# Shaping a nanobody against a DUF2442 domain

The target, a bacterial DUF2442 domain-containing protein, has a single cysteine, which sits in a loop at the binding site amid phenylalanines and acidic residues. The binder is a nanobody of 124 residues. Every structure and every verdict on binding here comes from computation, not from experiment.

Target sequence: MKIIEKYQEEIQDLAIKSAHYIGDFAIRISFSDGAEKLVDFKPFLNANNHPEIKKYEKEENFKQFKIMNGNLDWNDFELCFPFEDLYHNTILHEESSAIS

Starting nanobody: QVQLVESGGGLVQAGDSLTLSCAASGRTSSLKVMGWFRQHPGKEREFVASIHLRYSSKYYADSVKGRFTISRDDVKNMVYLQMNSLKPEDTAVYYCAASPFPVILTSPSLVDYWGQGTQVTVSS

The two are predicted to dock like this:
């Protein structure tokens, strides 16, 4: 019986391999399974009113992300998104936004 | 319109285990994440653990990784913090936290709802 739970139940062993800023608060993210997602962070930034997050509305601050422990990180864990929301591209949407 | 109530705090000795509980009530269906923070005397609240309410993925501060486990019970709207191998430096007021935004609750500024806190004291 383990008392330590895994960080990511559904997508264990997946990690972000690379992330490239495309412009206009969009990042192209490549995952270790070969998946590639273009994630638009602008809706999150526009909806979030927390003062410490407002600084990321400046592109120069937003671009300073790093890959840490297989996930995106801004400024030593000041802003992090759940891995599953990046992988499923669901930052502001519960349901799939993928349209055929 | 979310209320969070913590329980399970107390006085224990170094090496002991303790389980904290957080009951959420109100408009809980809007919540995306929940977590735990702690506040040492004279310090700012610091991140302990965060759990995604849809995917159940968990994130921990390095200082508690391997010793603490966050978990949840969706039916009861409960989140738990299992604290094993407690140390005197774990002495703090522990706060339940929640947000309707899909962020890892790594900073107090990301939290939309707080509990009132529960004291954990670990004597050497």
């Amino acid at each position: 019986m383990k008392i330590i739970e895994k960080y990511q139940e559904e997508i264990q062993d997946l990690a972000i391999k690379s992330a490239h800023y495309i412009g206009d608060f969009a990042i192209r993210i490549s995952f270790s399974d070969g998946a590639e997602k273009l994630v638009d962070f602008k809706p999150f930034l526009n909806a979030n009113n927390h003062p410490e997050i407002k600084k990321y509305e400046k592109e120069e601050n937003f671009k300073q992300f790093k890959i840490m422990n297989g996930n995106l990180d801004w400024n030593d864990f000041e802003l992090c998104f759940p891995f599953e929301d990046l992988y499923h591209n669901t930052i502001l949407h519960e349901e799939s936004s993928a349209i055929s | 319109q979310v209320q969070l109530v913590e329980s399970g705090g107390g006085l224990v000795q170094a090496g002991d285990s303790l389980t904290l509980s957080c009951a959420a009530s109100g408009r809980t269906s809007s919540l995306k994440v929940m977590g735990w923070f702690r506040q040492h005397p004279g310090k700012e609240r610091e991140f302990v653990a965060s759990i995604h309410l849809r995917y159940s993925s968990k994130y921990y501060a390095d200082s508690v990784k391997g010793r603490f486990t966050i978990s949840r019970d969706d039916v009861k709207n409960m989140v738990y913090l299992q604290m094993n191998s407690l140390k005197p430096e774990d002495t703090a007021v522990y706060y339940c936290a929640a947000s309707p935004f899909p962020v890892i609750l790594t900073s107090p500024s990301l939290v939309d709802y707080w509990g009132q806190g529960t004291q954990v004291t670990v004597s050497s």

Numbering runs sequentially along each chain, without an antibody scheme. Initially, the binder's CDR3 loop pairs backbone to backbone with target Cys80 and reaches Phe44, His50 and Glu52, while CDR2 lies against target Pro82, Glu84, Asp85 and the N-terminal stretch. Each step mutates the parent sequence, meaning the best design so far, and is compared with it.

## The surface around target Phe44 and Pro82

Step 1 combines R54N, Y59G and F101W. Binder Arg54 has no stable partner, Tyr59 hydrogen-bonds to the backbone of target Phe83, and Phe101 rests against target Phe44, Ala47 and Asn48. The variant is predicted to underperform the parent sequence. Trp101 finds the same neighbors and Asn54 stays idle, but Gly59 loses the hydrogen bond and binder Tyr60 leaves target Tyr7. A loosened CDR2 edge may be the cost.

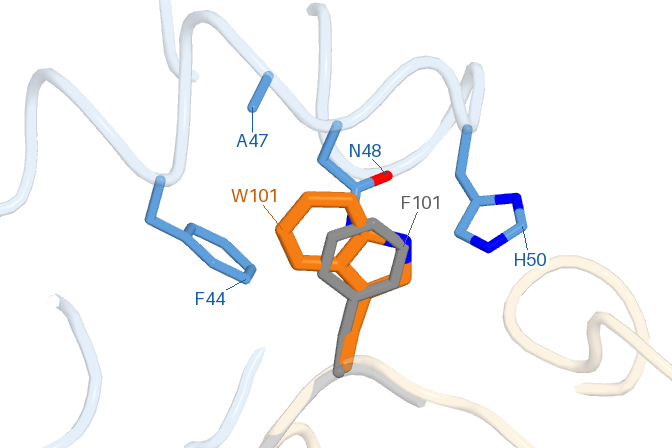
F101W beside target Phe44, Ala47, Asn48 and His50, with the old side chain gray, the new one orange and target residues blue. The close-ups each come from a single predicted structure, whose polar contacts are dashed; the text counts only contacts that most of the models share.

Step 2 makes H52Y and I104L. Binder His52 touches target Pro82 and hydrogen-bonds to Asp85; Ile104 makes the backbone pairing with target Cys80 and covers Phe81 and Pro82. In the model, this mutant looks like a setback. Both new residues keep their partners, and although binder Tyr60 again leaves target Tyr7, the contacts offer no clear explanation.

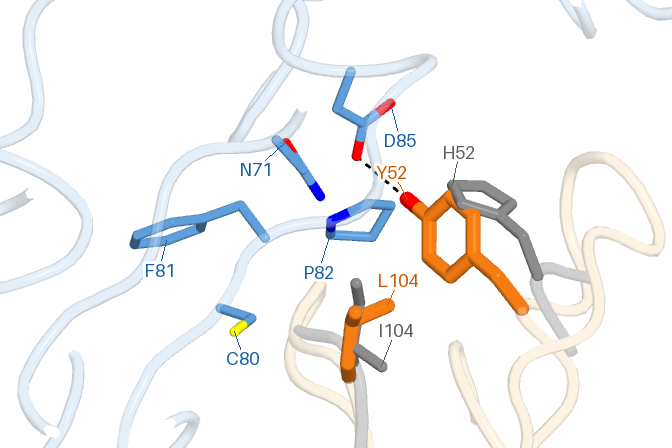
I104L and H52Y near target Cys80, Phe81, Pro82 and Asp85.

Step 3 brings Y55L, P102R and L110T. Binder Tyr55 leans on target Glu84 and His88, Pro102 grazes target Phe81 and its surroundings, and Leu110 meets target Ile53 and bonds through its backbone to His50. Predicted affinity falls far below that of the parent sequence. No reliable complex emerges. Losing an aromatic ring, a loop-stiffening proline or a hydrophobic contact could each be responsible.

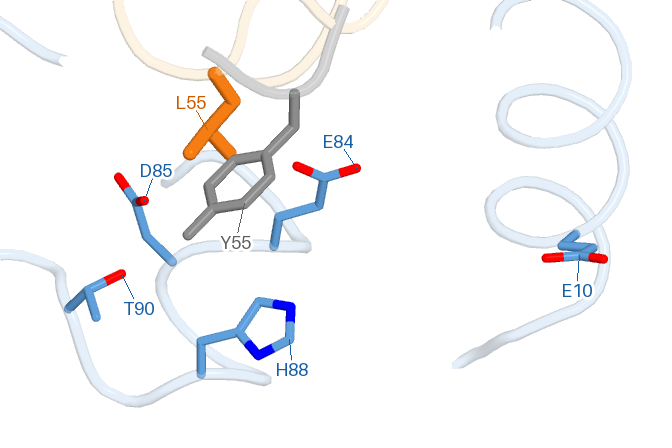
Y55L near target Glu84, Asp85, His88 and Thr90.

## CDR3 along the target's cysteine loop

Step 4 pairs H52Y with S107R, changing the histidine beside target Pro82 and Asp85 and a serine that hydrogen-bonds to target Glu52. The computed binding outlook is neutral. Tyr52 keeps the bond to Asp85, while Arg107 forms a salt bridge with target Glu78 and hydrogen-bonds to the backbone of Asn75 and Asp76. Arginine suits this acidic loop, but its gains may only offset the serine's lost bond. The parent sequence stays.

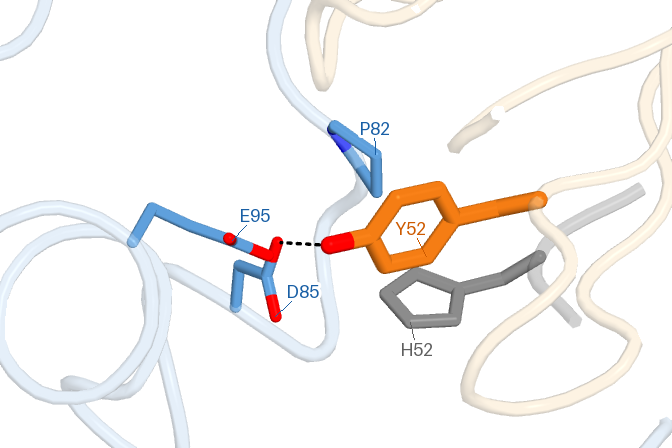
H52Y with target Pro82, Asp85 and Glu95.

Step 5 introduces V103P, T106I and S109R. Binder Val103 touches target Phe44, Thr106 lies against target Phe77 and bonds to its backbone, and Ser109 bonds to target His50 and Glu52. Together they are a large predicted loss for binding, and the model cannot place the binder with confidence. Proline may distort the backbone next to the Cys80 pairing, and isoleucine lacks threonine's hydroxyl.

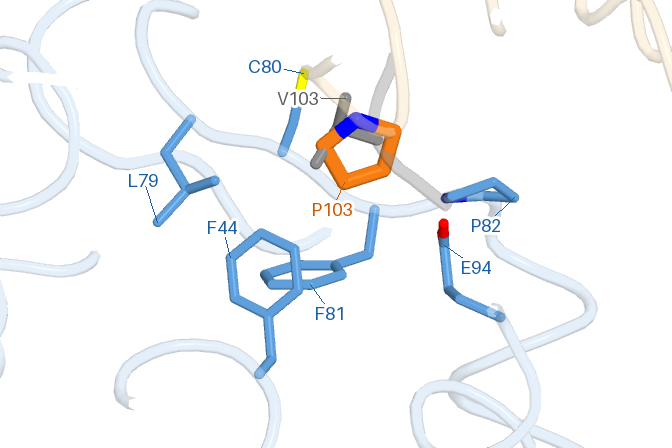
V103P among target Phe44, Leu79, Cys80, Phe81 and Pro82.

Step 6 tries H52L, S109G and D112N. Binder His52 and Ser109 hydrogen-bond to target Asp85 and Glu52 respectively, while Asp112 only brushes target His50. This binder is expected to fall short of the parent sequence. Its placement is uncertain, but neither leucine nor glycine has a side chain that can donate a hydrogen bond, which plausibly matters opposite carboxylates.

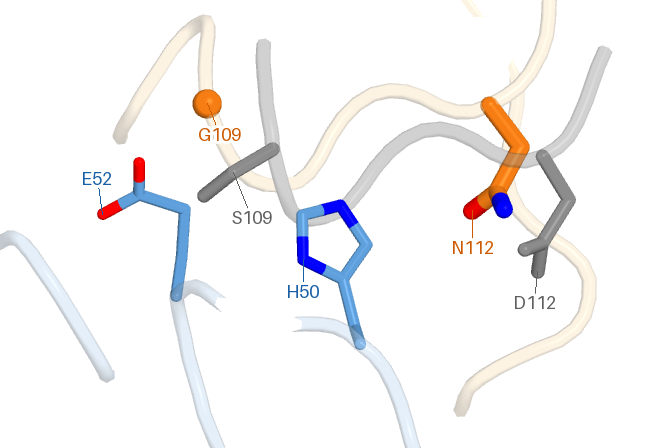
S109G and D112N near target His50 and Glu52.

Step 7 combines H52K, I104A and D112I, altering both binder residues that cover target Pro82, along with the aspartate near target His50. The prediction looks like a major setback, with no trustworthy binding geometry. Alanine would leave much of the hydrophobic patch at target Phe81 and Pro82 uncovered, though the other mutations may contribute.

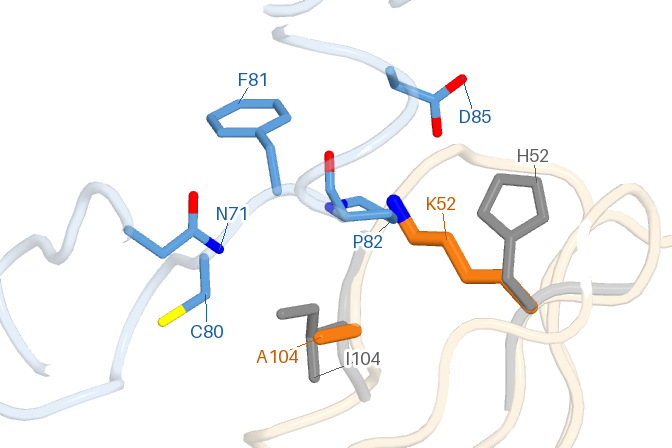
I104A and H52K, with the variant laid onto the earlier design's pose, near target Cys80, Phe81, Pro82 and Asp85.

## The CDR2 edge and the hydrophobic center

Step 8 makes S56T and Y59E. Binder Ser56 skims target Glu9, and Tyr59 bonds to the backbone of target Phe83. Modelled affinity decreases relative to the parent sequence. The binder shifts, Thr56 merely grazes target Gln8, and Glu59 finds no lasting partner. Adding negative charge near an acidic surface may be part of the trouble.

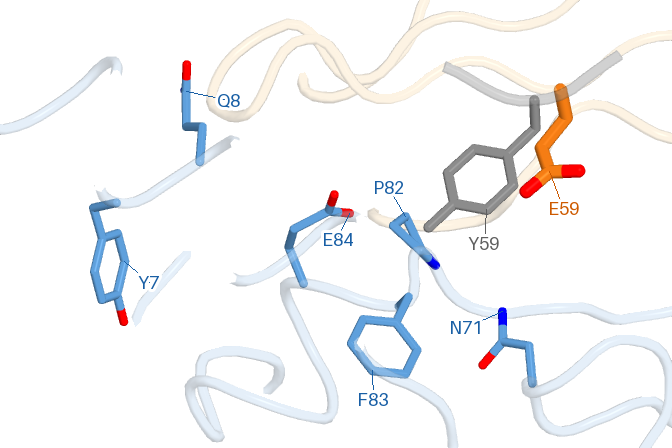
Y59E near target Tyr7, Gln8, Phe83 and Glu84.

Step 9 pairs V103I with S107R, replacing the binder's contacts with target Phe44 and Glu52 respectively. The predicted outlook for binding is unchanged. The larger Ile103 reaches target Phe81 as well as Phe44, and Arg107 lies along target Glu78 and bonds to the Asp76 backbone, this time without a salt bridge. Both seem to fit, but neither is kept at this step.

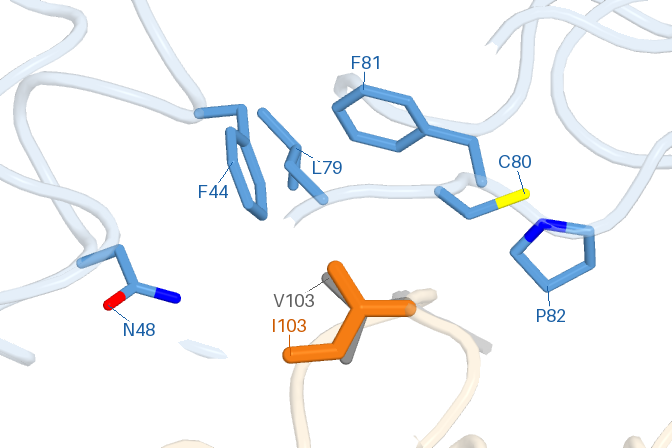
V103I among target Phe44, Leu79, Phe81 and Pro82.

Step 10 brings R54K, K58H and I104V. Binder Arg54 is unengaged, Lys58 pairs with the backbone of target Tyr7 and forms a salt bridge with Glu9, and Ile104 covers target Cys80 through Pro82. The set is computed to be binding-neutral. His58 gives up both polar links and simply rests against Tyr7, suggesting they are dispensable. Val104 keeps the backbone pairing but loses target Phe81, which binder Val103 picks up, perhaps in compensation.

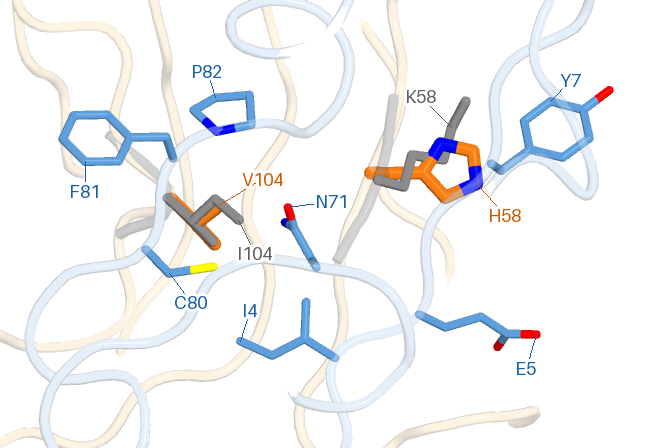
I104V and K58H with target Tyr7, Cys80, Phe81 and Pro82.

## The acidic patches and the rim at target His50

Step 11 introduces Y55R, S107K and D112N. Binder Tyr55 contacts target Glu84 and His88, Ser107 bonds to target Glu52, and Asp112 lies at the margin of target His50. The variant is predicted to bind less well than the parent sequence, and it settles into no dependable arrangement. Every mutation makes the binder more positive, so complementing the target's charge is apparently not enough.

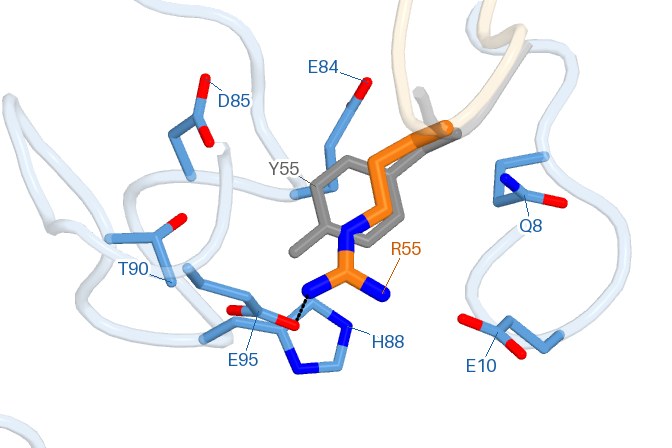
Y55R near target Glu84, Asp85, His88 and Thr90.

Step 12 unites H52Y, V103I and S107R, at the binder positions facing target Pro82 and Asp85, Phe44, and Glu52 respectively. This mutant looks like an improvement in predicted binding and becomes the parent sequence. Tyr52 covers Pro82 and bonds to Asp85, Ile103 holds Phe44, and Arg107 engages target Glu78 and the backbone of Asn75 and Asp76. Binder Tyr55 gains hydrogen bonds to target Asp85 and Thr90, while Tyr59 and Tyr60 let go. Since the pairs in steps 4 and 9 are neutral, the benefit seems to come from the combination.

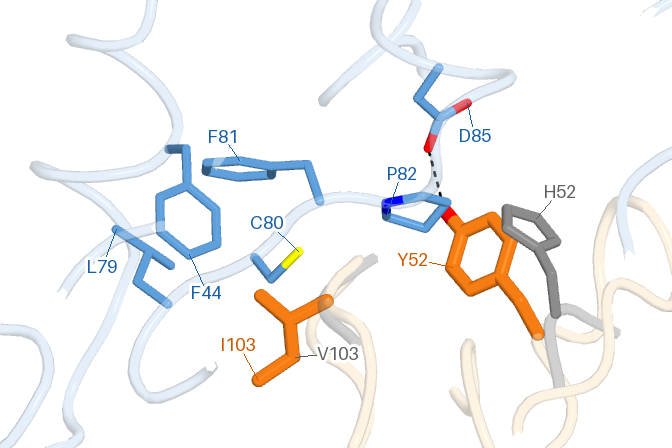
V103I and H52Y with target Phe44, Phe81, Pro82 and Asp85.

Step 13 makes S57R and F101L. In the new parent sequence, Ser57 hydrogen-bonds to target Glu84, and Phe101 spreads over target Phe44 and Ala47 through His50. Computed affinity increases, and both mutations are carried forward. Arg57 forms a salt bridge with Glu84, while Leu101 touches only His50. Binder Thr106 gains contact with target Phe77, although Tyr52 loses its bond to Asp85. The new charge pair is a likely contributor, but the smaller leucine may also help CDR3 settle.

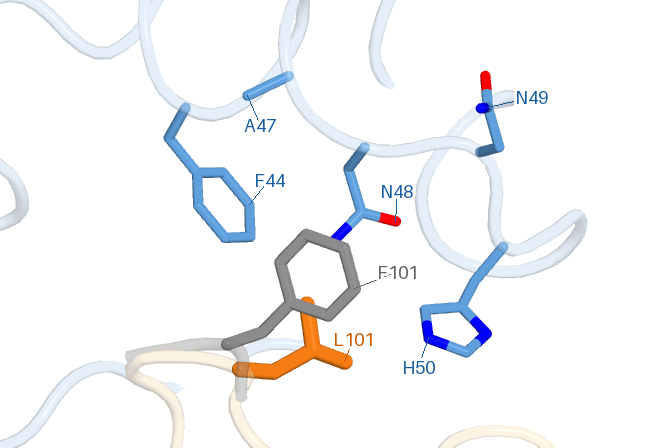
F101L beside target Phe44, Ala47, Asn48, Asn49 and His50.

Step 14 tries R107I and S109Y. Binder Arg107 engages target Asn75, Asp76 and Glu78, and Ser109 bonds to target Glu52. The modelled binding outlook is about even, so the parent sequence stands. The binder shifts, and Ile107 keeps only a nonpolar contact with Glu78. Tyr109 now hydrogen-bonds to that glutamate and lies against Glu52, possibly making up for the arginine.

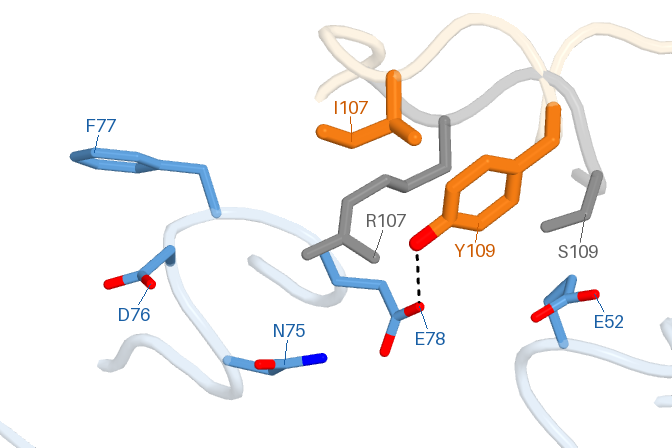
R107I and S109Y near target Glu52, Asn75, Asp76, Phe77 and Glu78.

Step 15 combines L101D, I104L and R107N, changing the binder residues at target His50, the Cys80 patch and Glu78 respectively. This is a heavy loss for predicted binding, leaving no credible complex. Adding an aspartate while removing an arginine makes CDR3 more negative against an acidic target, and the reshaped side chain at 104 may compound that.

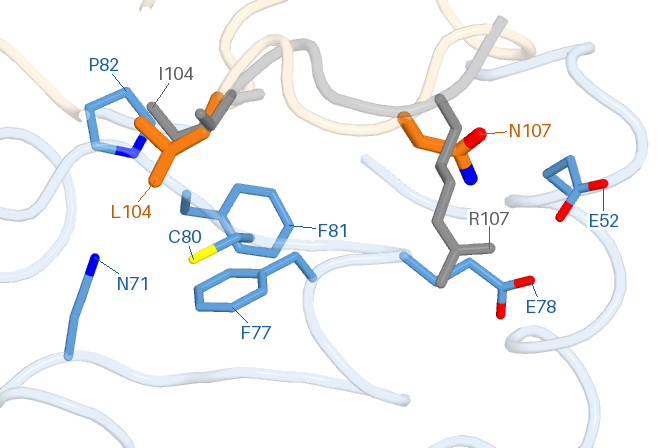
I104L and R107N with target Glu78, Cys80, Phe81 and Pro82.

## Around target Asp85 and Phe81

Step 16 brings Y55D, Y59F and I103V. Binder Tyr55 now covers target Pro82, Glu84 and Asp85 and hydrogen-bonds to the last; Tyr59 is free, and Ile103 touches target Phe44 and Phe81. The variant is expected to underperform the parent sequence badly. Asp55 sits close to Glu84, where like charges probably repel. Val103 trades both phenylalanines for target Leu79, and Phe59 remains unengaged.

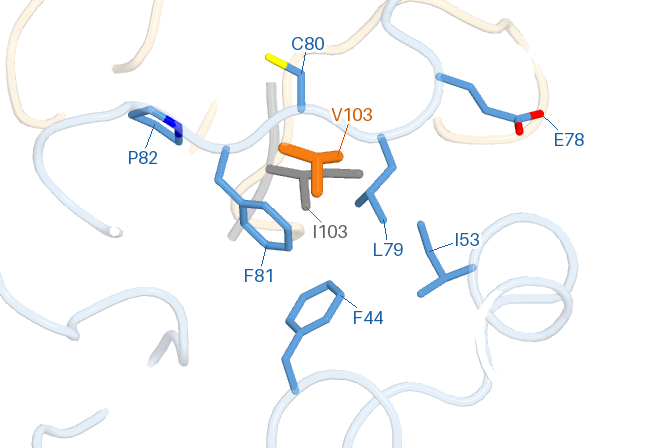
I103V among target Phe44, Leu79, Phe81 and Pro82.

Step 17 introduces Y55F, P102Q and D112N. Binder Tyr55 bonds to target Asp85, Pro102 rests against target Phe44, and Asp112 lightly touches target His50. By prediction, this looks like a large setback. Phe55 retains only target Glu84, and Asn112 stays marginal. Gln102 leaves Phe44 and bonds to target Asp85 and the backbone of Thr90, Ile91 and His93. Those new bonds apparently cannot repay the missing hydroxyl and proline.

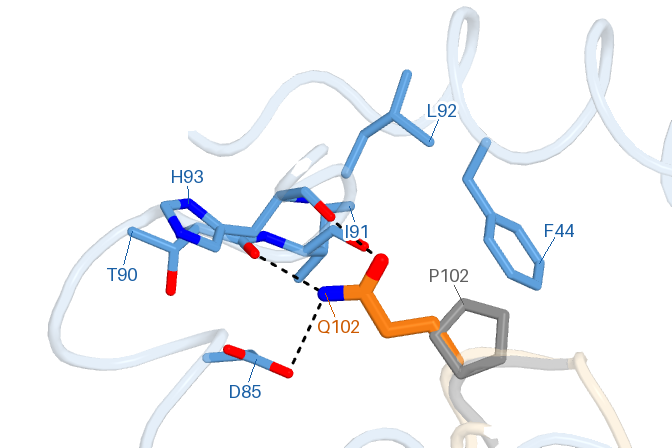
P102Q with target Phe44, Asp85, Thr90, Ile91 and His93.

Step 18 pairs Y55F with P102S, again changing the tyrosine bonded to target Asp85 and the proline against target Phe44. Predicted affinity drops sharply relative to the parent sequence. Phe55 once more touches only target Glu84, and Ser102 makes only faint contacts. Binder Tyr52 regains its bond to Asp85 without rescuing the design. Because both steps change 55 and 102 together, the hydroxyl's role cannot be separated from the proline's.

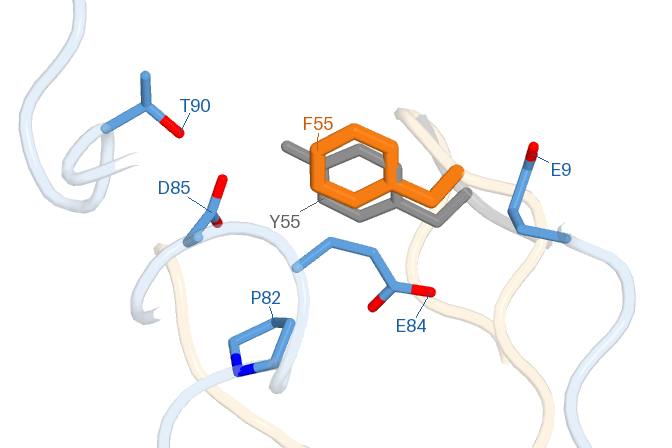
Y55F near target Pro82, Glu84, Asp85 and Thr90.

Step 19 makes L101Y, I104L and S109R. Binder Leu101 touches target His50, Ile104 covers target Cys80 through Pro82, and Ser109 bonds to target Glu52. The computed binding outlook is strongly negative. The binder shifts; Tyr101 adds target Asn48, and Arg109 forms a salt bridge with Glu52. Leu104 keeps the backbone pairing but exchanges Phe81 and Pro82 for target Phe77. Gains at the rim seem unable to offset this displacement at the center.

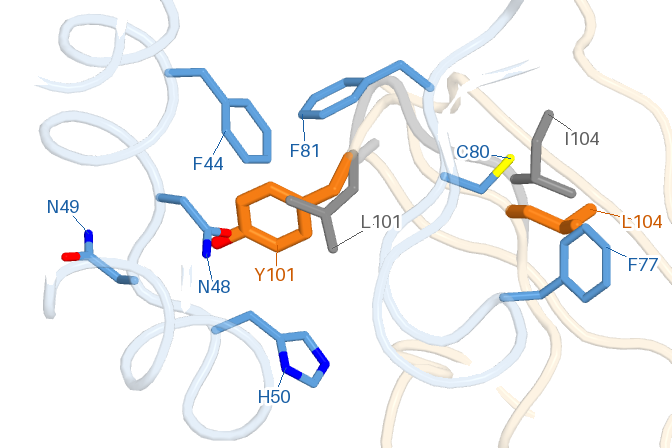
I104L and L101Y with target Asn48, His50, Phe77, Cys80 and Phe81.

## What the target asks of a binder

The best design comes from step 13 and carries H52Y, S57R, F101L, V103I and S107R. It is predicted to bind far better than the starting nanobody, with a confidently modelled interface.

Final nanobody: QVQLVESGGGLVQAGDSLTLSCAASGRTSSLKVMGWFRQHPGKEREFVASIYLRYSRKYYADSVKGRFTISRDDVKNMVYLQMNSLKPEDTAVYYCAASPLPIILTRPSLVDYWGQGTQVTVSS

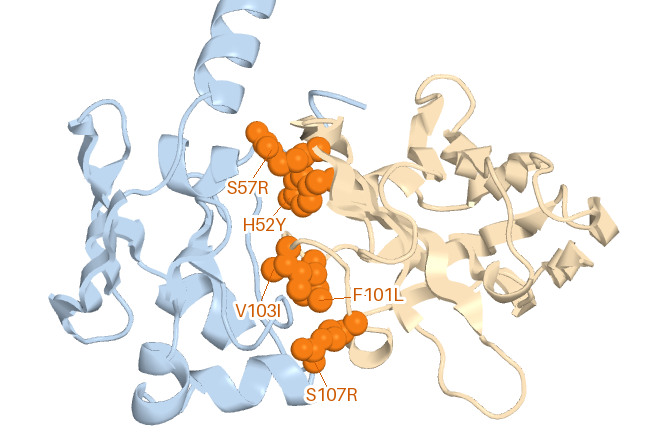
The whole final complex, with the target pale blue, the binder pale orange and side chains that differ from the start as orange spheres.

The predictions favor a hydrophobic CDR3 center, with binder Pro102 and Ile103 against target Phe44, and Ile104 pairing with the Cys80 backbone while covering Phe81 and Pro82. A beta-branched side chain seems to suit 104: valine is tolerated, whereas every variant with leucine or alanine loses ground, though always alongside other mutations.

Around that center, they favor hydrogen-bond donors and well-placed positive charges. In CDR2, binder Tyr52 covers target Pro82, Tyr55 bonds to target Asp85, and Arg57 pairs with target Glu84. In CDR3, Thr106 bonds to the backbone of target Phe77, Ser109 to target Glu52, and Arg107 to target Glu78, although Ile107 with Tyr109 does about as well. Leucines at 101 and 110 meet the rim at target His50.

The predictions argue against adding acidic side chains, replacing Tyr55 or Pro102, and placing proline at 103. Positive charge is no general remedy either, since the variants with arginine at 55, 102 or 109 all fare worse. These warnings come from combined mutations, so each is an inference about its position.